User: The target is a DUF2288 domain-containing protein from Burkholderiales, possibly a single domain of it. Its site is mostly helical, with strand and loop residues alongside. The binder is a nanobody, numbered sequentially along its chain rather than by an antibody scheme.

Target: MSKLQLTATDILRSRLNQETARLPFAELFRHFAAGSVVLVADGLDLVEVAVQFSQDNKTQVAQWMESGKIARASDQDAQKWVDQAQELWAVVVSPWVLVQENKASA

Starting binder: QVQLQESGGGLVQAGGSLRLSCAASGTIFSSYNMGWYRQAPGKERELVAGILSSGLTHYADSVKSRFTISRDNAKNTVYLQMNSLKPEDTAVYYCAAFNSDDPGKDYWGQGTQVTVSS

Backbone model:
């Protein structure tokens, strides 16, 4: 069996993990206002979703959209984030900004 | 195509007030989300206040309670009422328009200078 070899996907995952940051909504407002924010449900791994977006996995993305595990952020989402002064985990996969309210602790 | 023109900037003493206006032309204003941004020399442009087409507002922490954003869809205009101005509010203020139905088409005004003297 091969030992700990890095694939191109492993390298991409590591990069996207490093680029994931916790941001206040003010930093996201422009992207939300432009329709570019995608909300990822708590049960998914934000970085893995970002990997699939980066690899243009249309089948997996469509399945998540249909099941409601991801969706473009709504005005109701934004209202909640404003009211709660909530920070979001965020990672950019241009032109999208993928966000998650609660990232699983290790 | 949307064109944005800011007005109302100028020099004001600390503690004073200014009202910025941003007139929009060229398309349906009521469907746009609007924002006021500012940029001081040597700093990155930052959100000051935003107002969605739904009327939802959001403010940067540094301006909460002192600034009020509003819109008048009949006049295709967004306003920023700035009260209790501080020297750190000194910046070029930009109006921006975003449409969630046309991602990637952000519109920006040319900016208006606000200078707050102590």
């Amino acid at each position: 069996m091969s030992k700990l070899q890095l694939t191109a996907t492993d390298i991409l995952r590591s990069r996207l993990n490093q680029e994931t940051a916790r941001l206040p909504f003010a930093e996201l407002f422009r992207h939300f206002a432009a329709g570019s924010v995608v909300l990822v449900a708590d049960g998914l791994d934000l970085v893995e979703v970002a990997v699939q977006f980066s690899q243009d996995n249309k089948t997996q993305v469509a399945q998540w959209m249909e099941s409601g595990k991801i969706a473009r952020a709504s005005d109701q989402d934004a209202q909640k984030w404003v009211d709660q002064a909530q920070e979001l985990w965020a990672v950019v996969v241009s032109p999208w900004v993928l966000v998650q309210e609660n990232k699983a602790s290790a | 195509q949307v064109q944005l023109q800011e007005s109302g900037g100028g020099l004001v003493q600390a503690g004073g007030s200014l009202r910025l206006s941003c007139a929009a032309s060229g398309t349906i204003f009521s469907s746009y989300n609007m924002g006021w941004y500012r940029q001081a020399p040597g700093k990155e442009r930052e959100l000051v206040a935003g107002i969605l087409s739904s009327g939802l507002t959001h403010y940067a922490d540094s301006v909460k309670s002192r600034f009020t954003i509003s819109r008048d869809n009949a006049k295709n205009t967004v306003y920023l009422q700035m009260n209790s101005l501080k020297p750190e509010d000194t910046a070029v203020y930009y109006c921006a328009a975003f449409n969630s139905d046309d991602p990637g088409k952000d519109y920006w005004g040319q900016g208006t200078q606000v200078t707050v003297s102590s």

Reply: All structures and outcomes here are model predictions, untested by experiment. Each candidate mutates the reference, the best binder so far.

User: What does L56→M + S100→R + D102→E do? In CDR2, L56 rests against target Q79. In CDR3, S100 makes a backbone hydrogen bond to target R72, and D102 has no steady contact.

Reply: The modelled interaction gets stronger, making this the reference. M56 also reaches target A78. R100 keeps the backbone bond, touches target G35, bonds to A73's backbone and forms a salt bridge with D75. E102 only grazes target A34. Binder P103 gains target W96, and binder G104 a backbone bond to target S36. The broader interface probably helps, though no mutation is isolated.

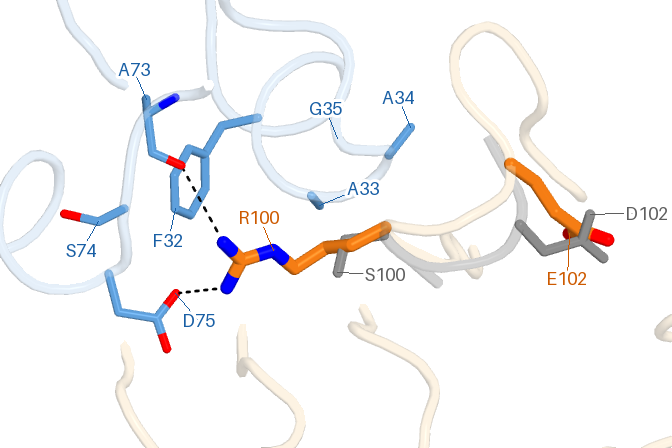
S100→R and D102→E near target G35, A73 and D75, with old side chains gray, new ones orange and target residues blue. Here and below, any dashes link polar atoms that lie close in one sampled model; the text counts only contacts that most of the models share.

User: And F98→M + R100→L + D106→W, all in CDR3? F98 lies against target R30, A33 and A34, R100 pairs with target D75, and D106 with target R30.

Reply: This is predicted to be severely damaging, and no reliable pose emerges. Removing both charge pairs and an aromatic ring may cost too much together.

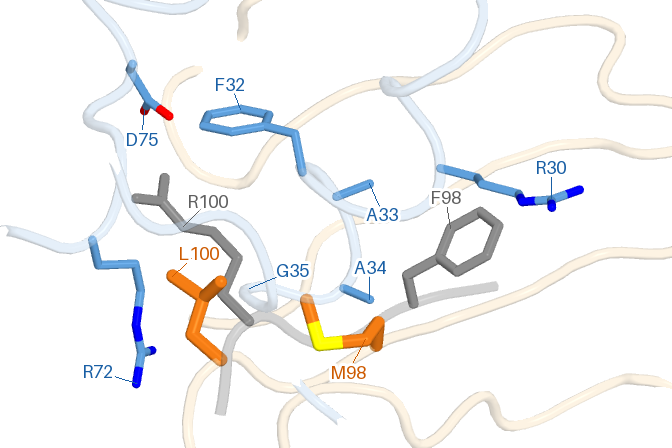
R100→L and F98→M near target R30, A33 and D75.

User: What about L52→I + D106→N? L52, in CDR2, meets target F29 and F32; D106 has its salt bridge.

Reply: Predicted binding weakens sharply. I52 keeps both phenylalanines and adds target D75, but neutral N106 only brushes target R30 and A34. The lost charge pair is the likelier cause.

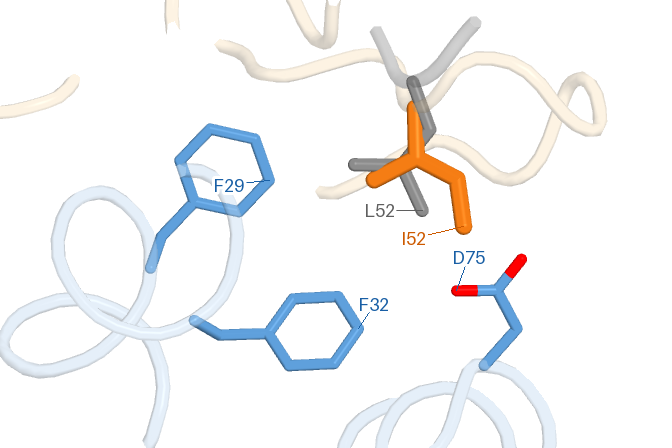
L52→I beside target F29, F32 and D75.

User: How does N33→M + G50→L + R100→L fare? N33, in CDR1, touches target A33 and hydrogen-bonds to its backbone. G50, in CDR2, grazes target F29, and R100 pairs with target D75.

Reply: It is a far poorer predicted binder, without a dependable pose. Methionine cannot replace asparagine's polar amide, and leucine may not fit the glycine's space.

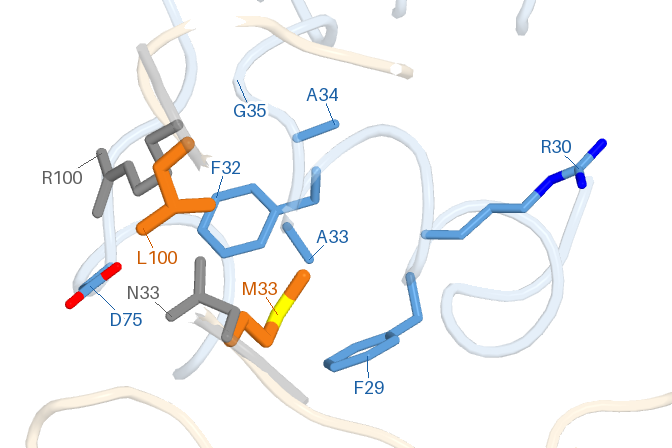
R100→L and N33→M overlaid on the reference pose, near target A33 and D75.

User: And M34→I + I51→Y + N99→Y? M34 in CDR1 and I51 in CDR2 skim target F29; N99 in CDR3 skims target A33 and A34.

Reply: These are expected to reduce affinity. Their contacts stay faint, while binder R100 and G104 lose their backbone bonds to target R72 and S36. The substitutions may shift CDR3.

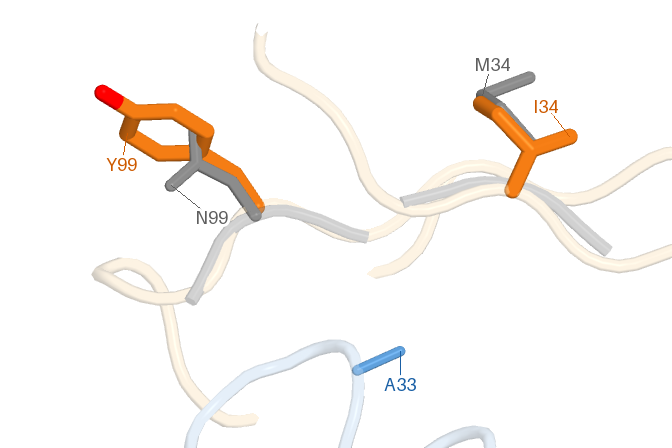
N99→Y and M34→I near target A33.

User: What happens with S31→I + H58→F + R100→S? S31, in CDR1, has no steady contact. H58, in CDR2, touches target F25 and V82. R100 engages target G35, R72, A73 and D75.

Reply: The combination is predicted to be advantageous and becomes the reference. F58 adds target F29 and A78, I31 stays uninvolved, and S100 retains only the backbone bond. Binder M56 loses target A78. Phenylalanine plausibly suits this hydrophobic patch better than histidine, and the D75 salt bridge appears dispensable.

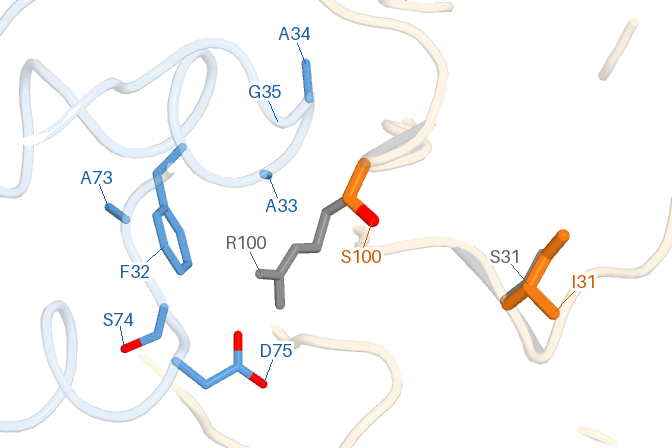
R100→S and S31→I near target G35, A73 and D75.

User: How about M34→K + L52→Y? M34 grazes target F29, and L52 now touches target F29, F32 and D75.

Reply: Modelled binding gets much weaker, with no trustworthy pose. Tyrosine may crowd the phenylalanines, and lysine could disturb the nanobody's core, where this methionine usually points.

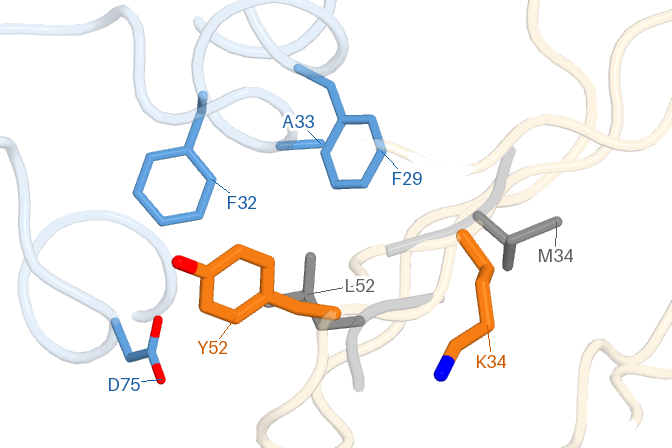
L52→Y and M34→K near target F29, F32 and D75.

User: And S100→W + E102→Y + P103→F in CDR3? S100 bonds to target R72, E102 brushes target A34, and P103 sits against target W96.

Reply: This is a poorer predicted binder. W100 touches target G35 and R72 without the backbone bond, while Y102 and F103 find no steady partner. Binder G104 loses its bond too, although binder S54 gains one to target D75. The aromatics probably reshape the loop.

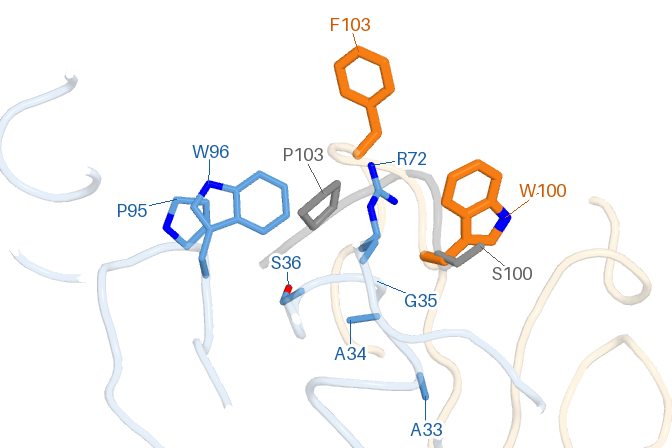
S100→W and P103→F near target G35, R72 and W96.

User: What of N33→Y + L52→Y + F98→W? N33 bonds to target A33, L52 meets target F29, F32 and D75, and F98 covers target R30, A33 and A34.

Reply: Expected affinity falls steeply, and the pose is uncertain. All three side chains grow, perhaps beyond the room available against this helix.

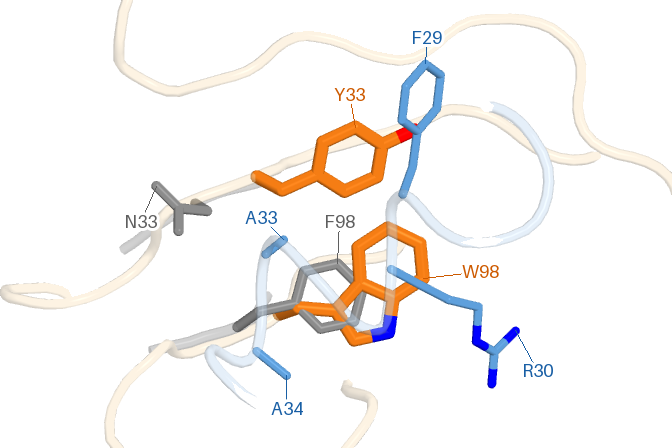
F98→W and N33→Y near target F29, R30, A33 and A34.

User: And I51→N + M56→Y + F58→L in CDR2? I51 skims target F29, M56 touches target D75 and Q79, and F58 spans target F25, F29, A78 and V82.

Reply: They are predicted to weaken binding greatly. N51 has no steady contact, Y56 keeps only Q79, and L58 only F29 and V82. Binder P103 and G104 also lose target W96 and S36. Thinner coverage of the hydrophobic patch likely contributes.

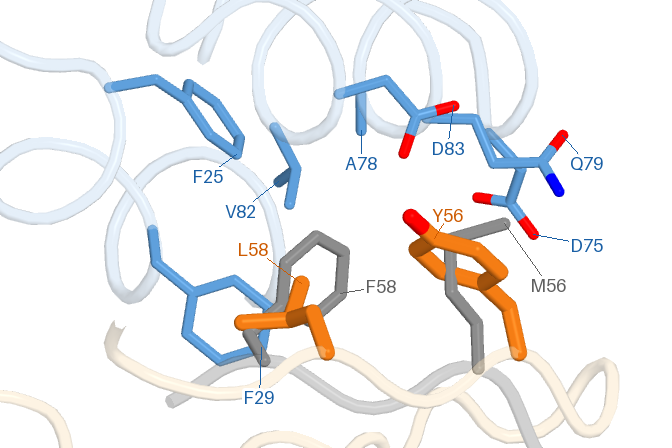
F58→L and M56→Y near target F25, F29, Q79 and V82.

User: What does N33→W + P103→W do? N33 bonds to target A33's backbone, and P103 leans on target W96.

Reply: The pair is predicted to be highly damaging, leaving no credible pose. Tryptophan may be too bulky at either spot, and the loop loses proline's rigidity.

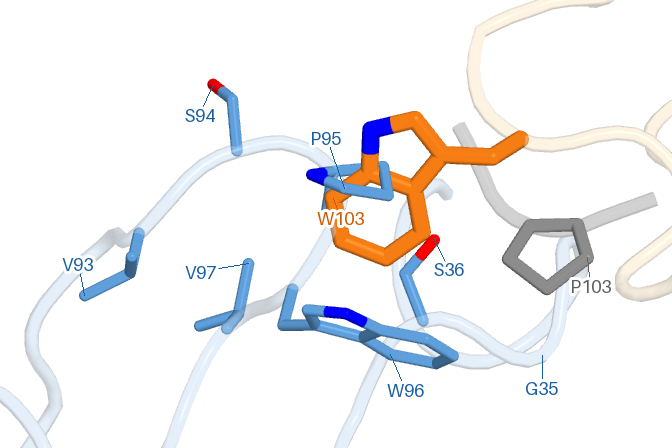
P103→W overlaid on the reference pose, near target S36, P95 and W96.

User: How does L52→P + N99→F compare? L52 contacts target F29, F32 and D75; N99 grazes target A33 and A34.

Reply: The modelled interaction gets far weaker. P52 loses F29 and scarcely reaches the others, while F99 remains peripheral. Binder F58 gains target F32 and binder S54 bonds to target D75, but binder P103 and G104 lose their partners. Proline probably fills leucine's space poorly.

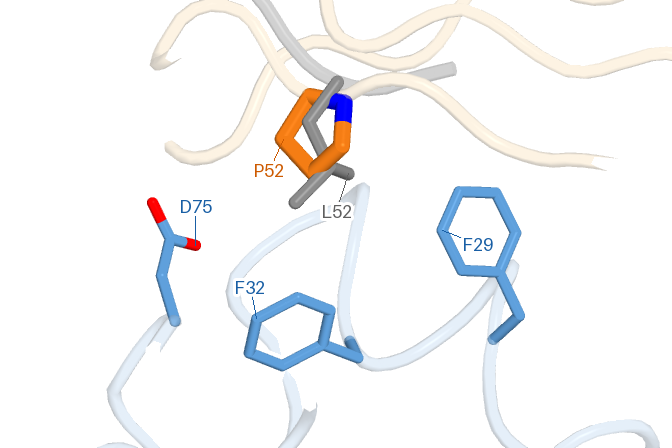
L52→P beside target F29, F32 and D75.

User: And G50→Y + F98→D + G104→V? G50 brushes target F29, F98 covers target R30, A33 and A34, and G104 bonds to target S36.

Reply: A large drop in affinity is expected, and no convincing pose appears. Aspartate puts charge against the target's alanines, and either glycine may be needed for space or backbone shape.

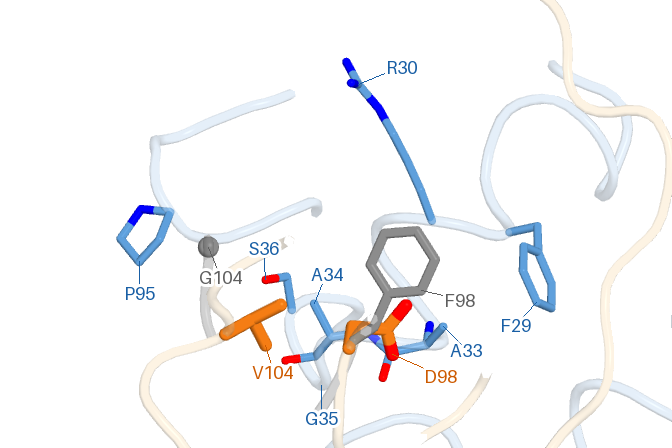
F98→D and G104→V overlaid on the reference pose, near target R30, A33 and S36.

User: What about N99→L + D106→E? N99 skims target A33 and A34, and D106 pairs with target R30.

Reply: This is a better predicted binder and the new reference. E106 keeps the salt bridge and also lies against R30, as does the binder's framework Y37. Binder P103 adds target S36, while L99 just grazes target A33, A34 and G35. Glutamate's extra length may seat the arginine better.

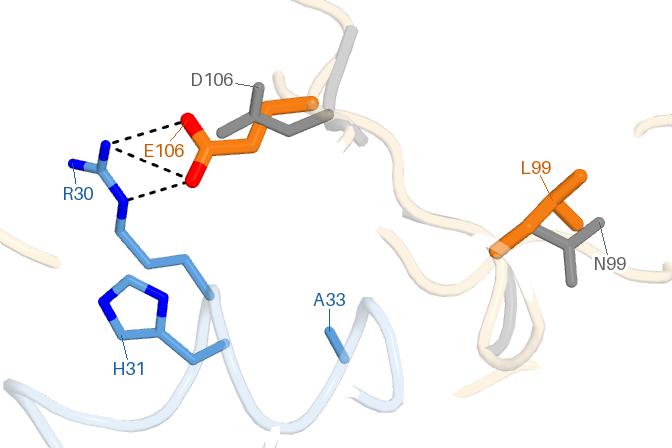
D106→E and N99→L near target R30, H31 and A33.

User: And T57→I + L99→N + K105→R? T57, in CDR2, brushes target Q79, L99 has those faint contacts, and K105, in CDR3, skims target A34.

Reply: These are predicted to be tolerated, with about the same binding, so the reference stays. I57 has no steady contact; N99 and R105 remain marginal. Restoring asparagine with little effect suggests E106 drives the preceding gain.

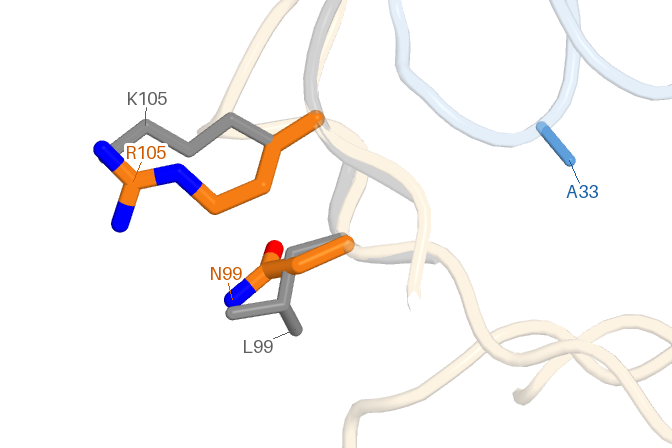
L99→N and K105→R near target A33.

User: What happens with G104→V + E106→K? G104 bonds to target S36, and E106 pairs with target R30.

Reply: Predicted binding weakens drastically, with no reliable pose. Lysine would repel the arginine, and valine may strain the loop's backbone.

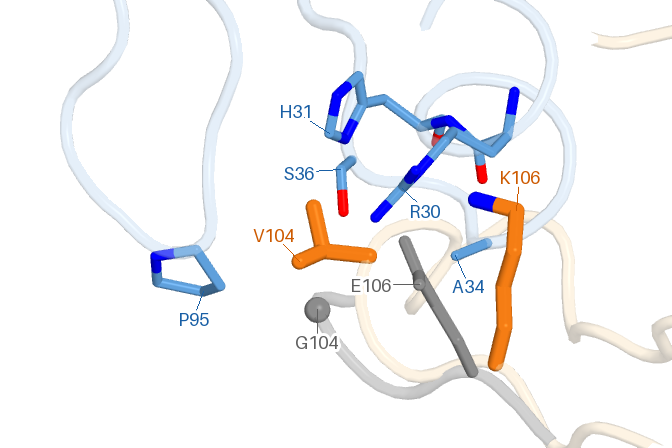
E106→K and G104→V overlaid on the reference pose, near target R30 and S36.

User: Which design is best overall?

Reply: The one carrying S31→I + L56→M + H58→F + N99→L + D102→E + D106→E. It is a far better predicted binder than the start, with a confidently modelled interface.

Its sequence: QVQLQESGGGLVQAGGSLRLSCAASGTIFSIYNMGWYRQAPGKERELVAGILSSGMTFYADSVKSRFTISRDNAKNTVYLQMNSLKPEDTAVYYCAAFLSDEPGKEYWGQGTQVTVSS

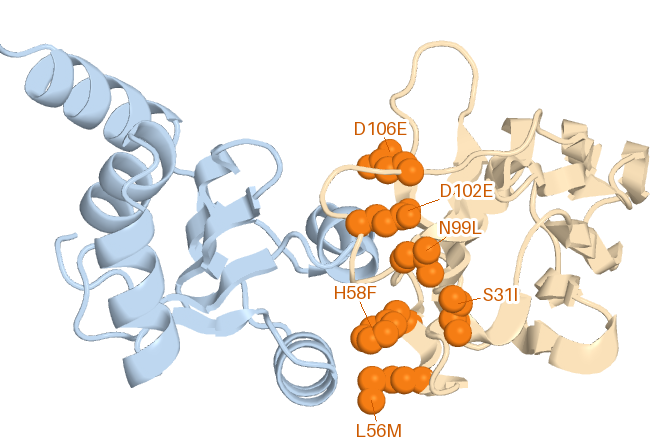
The whole final complex, target pale blue and binder pale orange, with side chains that differ from the start as orange spheres.

User: What does this target want from a binder?

Reply: The predictions favor hydrophobic cover for target F25, F29, F32, A78 and V82, supplied by binder F58, L52 and framework L47, with flexible M56 beside target Q79. They favor an acid at binder 106, preferably glutamate, facing target R30, with binder Y37 and F98 alongside. Binder N33 offers an amide to target A33's backbone. In CDR3, S100 and G104 make backbone bonds to target R72 and S36, while compact P103 meets target P95 and W96.

They disfavor losing or reversing the charge at 106, bulky replacements at 33, 50 and 104, tyrosine or proline at 52, and aromatics at 99 or 103. Since mutations always come in groups, each single-position preference remains an inference.